# Substitutions in a minibinder against a Desulfosporosinus DUF3793 protein

The starting design is an 81-residue helical minibinder that lies against a DUF3793 domain-containing protein from Desulfosporosinus, using mainly its first and third helices. All structures and binding outcomes described here are computed predictions, with no measurements behind them.

Target sequence (possibly one domain of the protein): MPEQLYLNDIEHLEELVAWAMNAASQDKKLFLIESLAPLVLGKKPSVLLNVFFENPEEWETFKKLLFQHNALQIRVIRKLNGRLQVMFYHRHLLDSVLRQDPILAFLKALSYPETYSLDNYLCFLQQKIISLEFPDEIGVFLGYPLKDVLGFMGLLPLPYIRTQGWRIYGDEKLSNEIYESCRQARNTMKIIAQKIVLWPPK

Starting design: MRRRFSIETEARIIASMLKILLKALEGSNSELTRKIREILEKFKEIRRSGDDEDSEEILEELKEALKEIWEEIEKARRRRR

Predicted structure:
């Protein structure tokens, strides 16, 4: 598989942070970038966020910066109360997660389309989100371990351990690794923001 | 804690998962494969009869089978790390 050369994930995150620090409502935009940092750094397959941009041109500018990495994509789920509910995702990473046999089996058992494609599965998830019944299975799209999603739904009889980002069941090792990976990504974002305060770009 | 699904719905979800997961496990654990196939056949028979007490019993058997195949899959994942 040929891989295209893109901006370094760190450089991409740096550009997003720099944009947020020079924008109106800096705190809100920095929180947005912090929430996206695990996705941008390839540690999380998707993030679901409600976003609001007072100036529509800021939304378009943000999307242009985000799409400099051509694997990152969005799906606008709906608009409620002036806010956009948006799924941000890494096309290749999310596809690889959903194609894992146990995850695909689980989603098909929940009536997801028999023929898998990323777009079909995202469309089906979107319809469930809109339908007033929140899909508990969204956790696998967000990169939570399947065991924790199945445990939460009562389908896999594992003991509840604790809540740390999500409800953790059974063997903690994988859950701890995923949590720590995302924490390190958010910390990298914070370090970048500190550096920009000291050495602001022009 | 409230039940998210009826007993029948939970059983159908778990049975569907087991059928797919058996394909992934094929050839690596013949005893577990046989056990799960027997549970799936028992489930089909109970669905035809409609006995409520058998439905609760088979649901518990299906959940334990899912736990067993899950543990087998987790062992394989740990060896790759």

The binder's first helix lays I13, S16, M17, I20, L21 and A24 along the target's helical stretch from D101 to L110. From the third helix, L66 and W70 meet target L156, and W70 also reaches L146 and K147. The binder's N-terminal loop sits beside target D136 and M153. Each mutant is compared with the parent sequence, meaning the best design up to that point.

## R4→K

R4→K leaves predicted binding about level, and the parent sequence stays. In the binder's N-terminal loop, arginine forms a salt bridge with target D136 and leans on F152 and M153. Lysine keeps the bridge and trades the packing for a hydrogen bond to the F134 backbone, so either cation seems to serve.

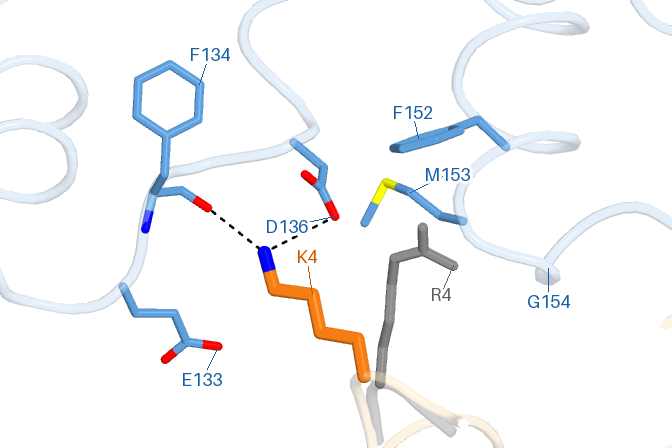
R4→K near target F134, D136, F152 and M153, with the old side chain gray, the new one orange and target residues blue. Here and below, any dashes link polar atoms that lie close in one sampled model; the description keeps to bonds found in a majority of the models.

## R4→K and S16→R

Together, R4→K and S16→R give a predicted gain, and both enter the parent sequence. K4 again pairs with target D136. On the first helix, serine only meets target A109, whereas arginine keeps that contact and stretches to a salt bridge with the loop residue E114. Since R4→K alone is neutral, the long, charged R16 is the likely source of the gain.

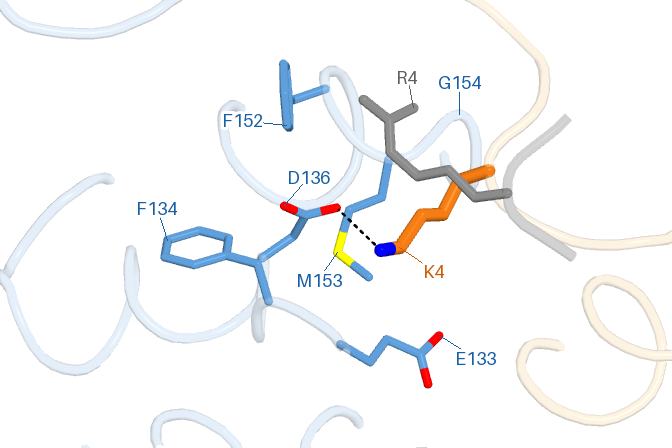
R4→K beside target F134, D136, F152 and M153.

## M1→L

M1→L makes no appreciable predicted difference and is dropped. Neither side chain at the binder's tip settles against the target.

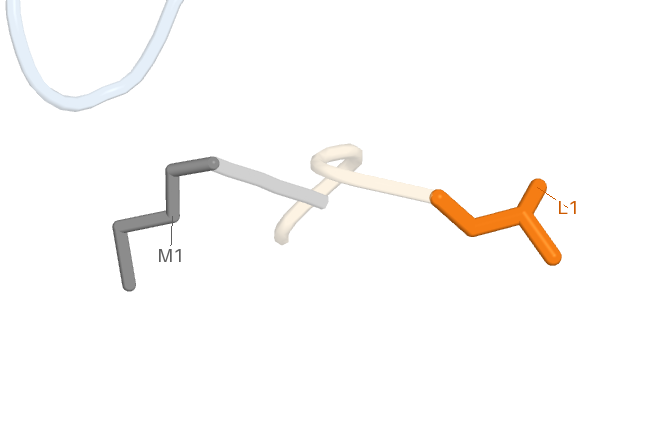
M1→L, with the old binder laid onto the new pose and no target residue close enough to draw.

## I13→T and L66→A

Combining I13→T with L66→A brings a large predicted loss, so neither is kept. On the first helix, threonine retains isoleucine's contact with target L110 and adds A109. On the third, leucine rests against target L156, while alanine only grazes L155 and L156. Binder R16 also swaps its E114 salt bridge for a hydrogen bond to target S111. Both substitutions remove hydrophobic bulk, and their effects cannot be separated.

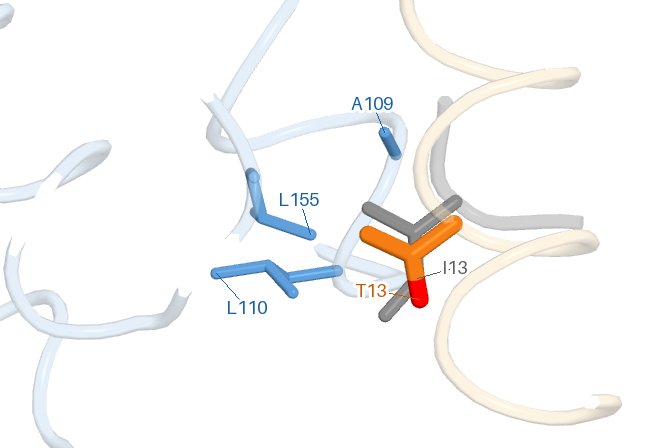
I13→T among target A109, L110 and L155.

## M1→S

With M1→S, the prediction is essentially unchanged, and methionine stays. The small polar residue finds no lasting partner on the target either.

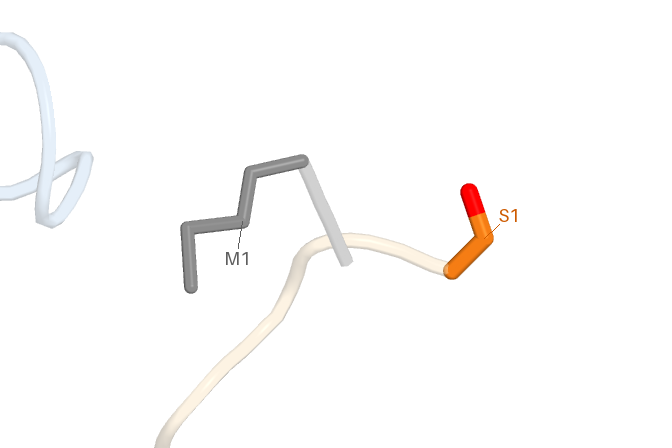
M1→S, with the old binder superposed on the new pose and no target residue in drawing range.

## M17→F

M17→F yields a predicted gain and joins the parent sequence. Methionine, in the middle of the first helix, touches target F106 and L150. Phenylalanine holds both and adds A105 and A109, while binder W70 regains contact with target L156. A broad, rigid ring probably fills this nonpolar site better than a flexible chain.

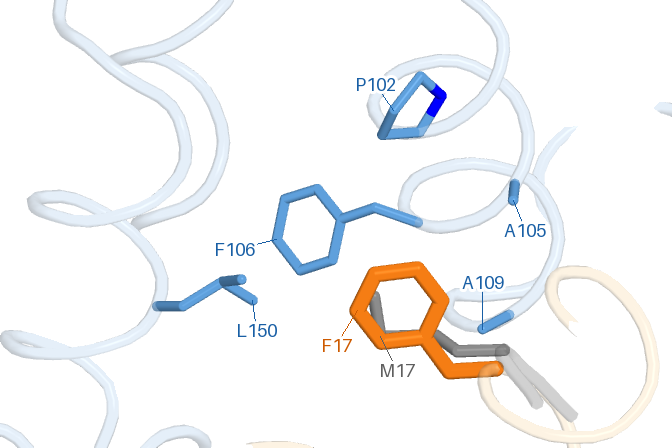
M17→F surrounded by target P102, A105, F106, A109 and L150.

## R16→L and W70→V

A large predicted loss follows R16→L with W70→V, and the pair is discarded. Leucine still meets target A109 but gives up arginine's salt bridge with E114 and its hydrogen bond to the K108 backbone. On the third helix, tryptophan spans target L146, K147, L150 and L156, and the much shorter valine holds none of them. Either substitution, or both, could be responsible.

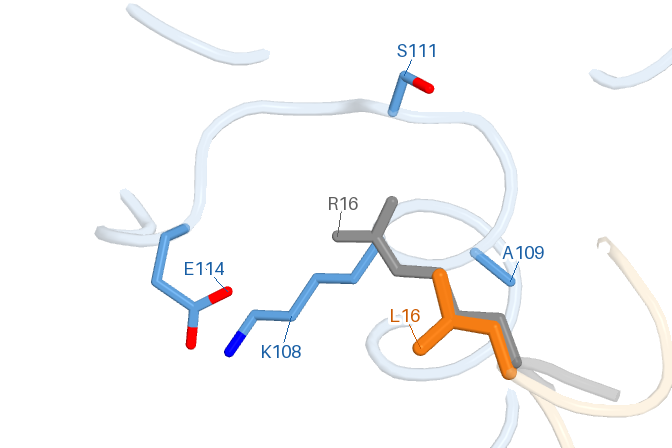
R16→L near target K108, A109, S111 and E114.

## R2→S

R2→S is predicted to be neutral and is not retained. This position in the binder's loop makes no persistent target contact, with or without its charge.

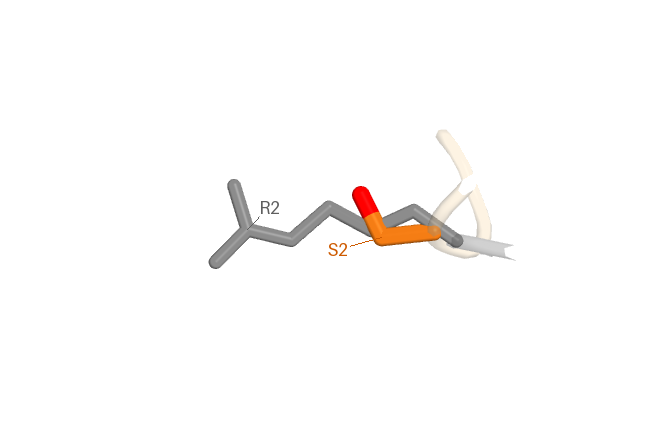
R2→S, with no target residue near enough to show.

## R78→S

Predicted binding holds steady with R78→S, so the parent sequence stands. R78, late in the third helix, pairs with target D171 in the starting design but has already lost that bridge in the parent sequence. Serine is likewise unengaged, which suggests the pairing is incidental.

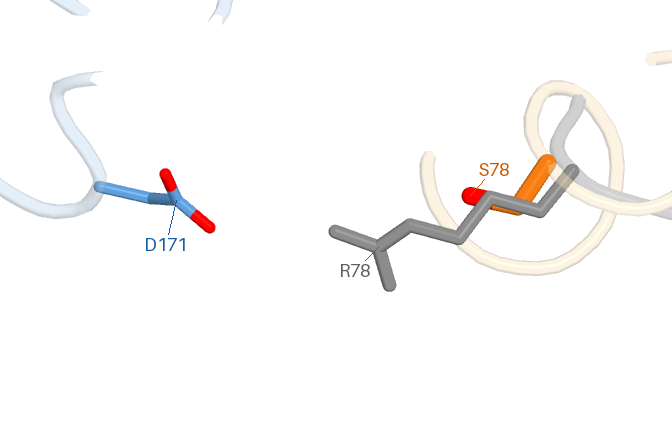
R78→S with target D171.

## K63→R

K63→R produces neither a predicted gain nor a loss, and is set aside. From the third helix, lysine hydrogen-bonds to the backbone of target G154 and lies against P157. Arginine merely brushes G154, so those contacts appear dispensable.

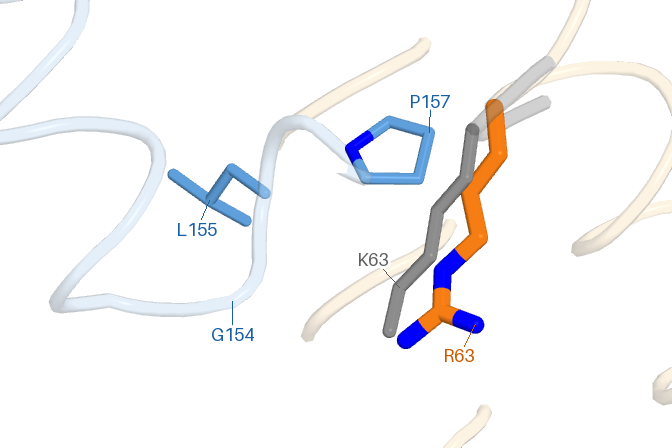
K63→R next to target G154, L155 and P157.

## L66→K

L66→K causes a large predicted loss, and leucine stays. The mutant cannot be placed on the target with confidence, so its contacts are unknown. Leucine sits against target L156, and putting a charge beside that hydrophobic side chain is plausibly costly.

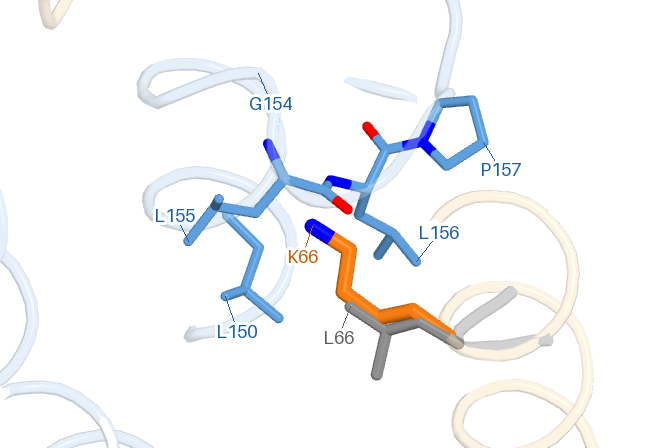
L66→K near target L150, L155 and L156, with the mutant laid onto the earlier design's pose.

## F5→A

F5→A has little predicted effect and is not carried forward. Phenylalanine in the binder's loop touches target M153, and alanine loses that contact. The salt bridge from binder R16 to target E114 also lapses, so neither interaction looks essential.

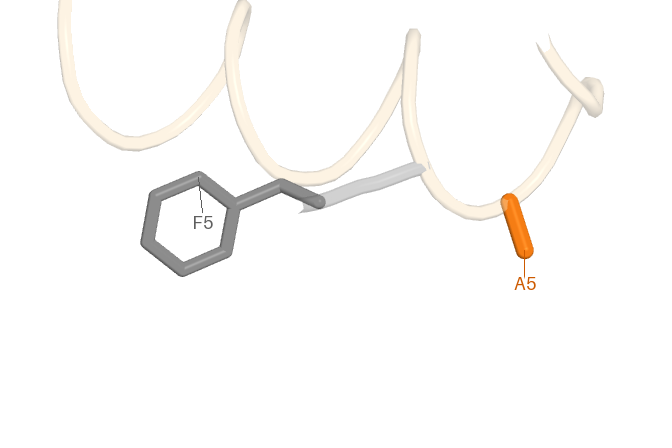
F5→A, with the old binder laid onto the new pose and no target residue close enough to draw.

## I20→W

The substitution I20→W gives a predicted gain and is adopted into the parent sequence. Isoleucine on the first helix contacts target A105 and K108, and tryptophan covers both while extending to E114. Its wide ring may suit the nonpolar stems of the lysine and glutamate side chains. Nearby, binder R16 loses its E114 salt bridge and hydrogen-bonds to the backbone of target A109.

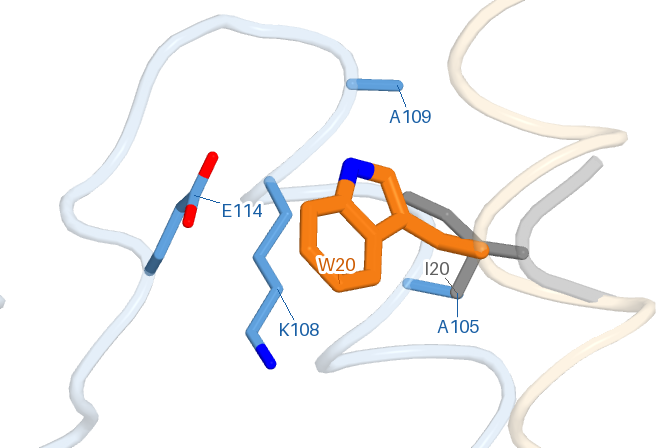
I20→W against target A105, K108, A109 and E114.

## L66→M

L66→M results in a predicted loss and is rejected. Leucine's firm contact with target L156 gives way to glancing ones with L150, L155 and L156. Methionine is also hydrophobic, so leucine's branched shape probably matters as well as its lack of charge.

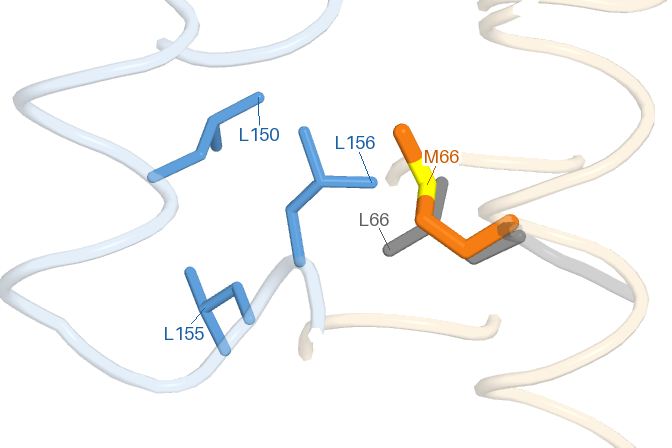
L66→M facing target L150, L155 and L156.

## R2→S

On the updated parent sequence, R2→S again leaves the prediction flat and is not kept. Both residues remain free of stable target contacts.

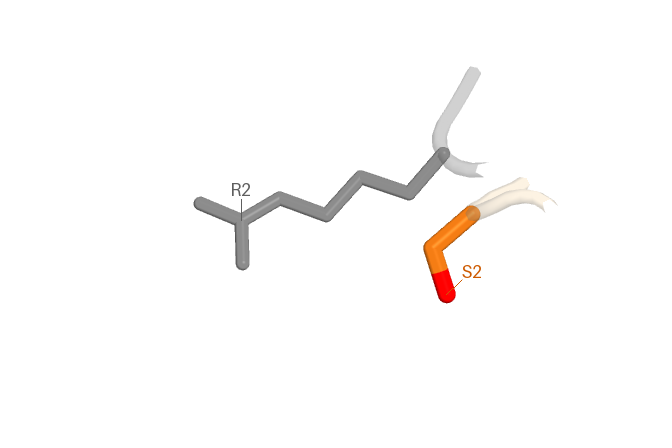
R2→S, with no target residue within drawing distance.

## A24→V and L66→T

The mutant carrying A24→V and L66→T shows a large predicted loss and goes no further. Valine on the first helix keeps alanine's contact with target D101, but threonine only skims L155 and L156. Binder F17 and L21 also lose touch with target A109 and A105, respectively. The short, polar threonine fits the pattern of other losses at position 66, although valine may contribute.

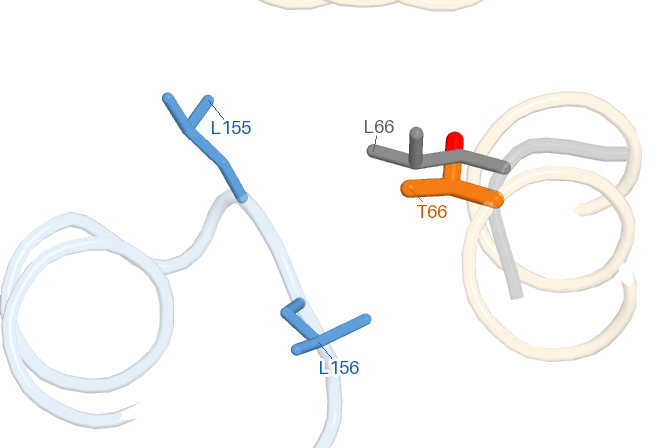
L66→T beside target L155 and L156.

## E10→K

E10→K comes out about even in the prediction, and glutamate stays. Early in the first helix, glutamate lightly touches target G154 and L155, while lysine lies more closely along L155. Neither forms a salt bridge with the target, which may explain why reversing the charge matters so little.

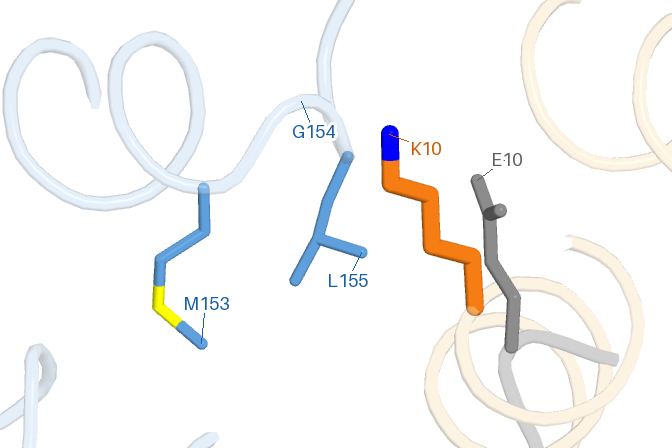
E10→K near target M153, G154 and L155.

## R16→F

For R16→F the result is a large predicted loss, so arginine remains. Phenylalanine rests on target K108 and A109 but cannot make arginine's hydrogen bond to the A109 backbone. Binder F17 also loses contact with target A109, and W20 with E114. The ring may crowd these neighbors as well as removing a polar link.

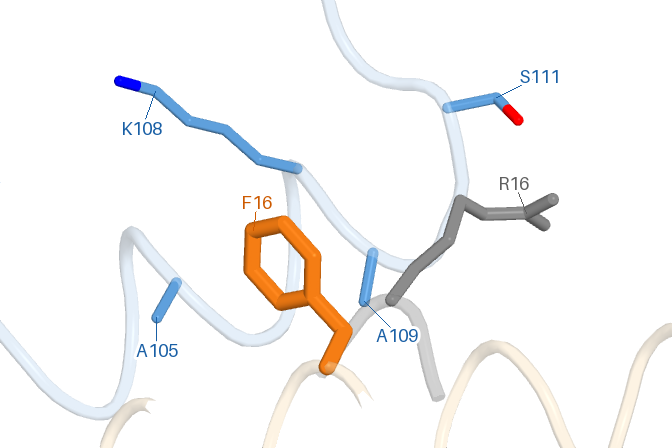
R16→F among target A105, K108, A109 and S111.

## The final design

The best design overall carries R4→K, S16→R, M17→F and I20→W. It shows a large predicted gain over the start, and its interface is modelled with confidence.

Final sequence: MRRKFSIETEARIIARFLKWLLKALEGSNSELTRKIREILEKFKEIRRSGDDEDSEEILEELKEALKEIWEEIEKARRRRR

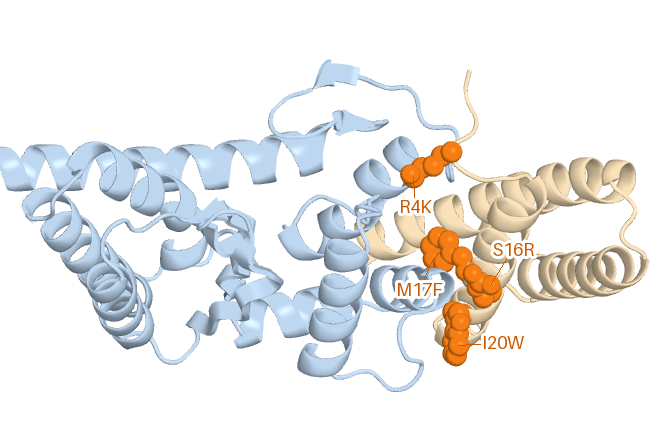
The final complex, with the target pale blue, the binder pale orange and side chains that differ from the start as orange spheres.

## What this target wants

The predictions favor a mostly hydrophobic interface with aromatic residues on the binder's first helix: phenylalanine at 17 against target A105, F106, A109 and L150, and tryptophan at 20 across A105, K108 and E114. At binder position 16 they favor arginine, which can reach the target backbone or E114. Phenylalanine there is a poor choice, and leucine is suspect.

On the third helix, they favor leucine at 66 against target L156. Every replacement tried gives a predicted loss, lysine and methionine alone, and alanine and threonine alongside other substitutions. Binder W70 and I13 also look worth preserving as large nonpolar residues, though each is changed only as part of a pair.

Binder positions 1, 2, 5, 10, 63 and 78 tolerate the substitutions tried, and either arginine or lysine at 4 pairs with target D136. The predictions offer little reward for changes at these edges, and they argue against shrinking the hydrophobic contacts or placing a charge beside target L156.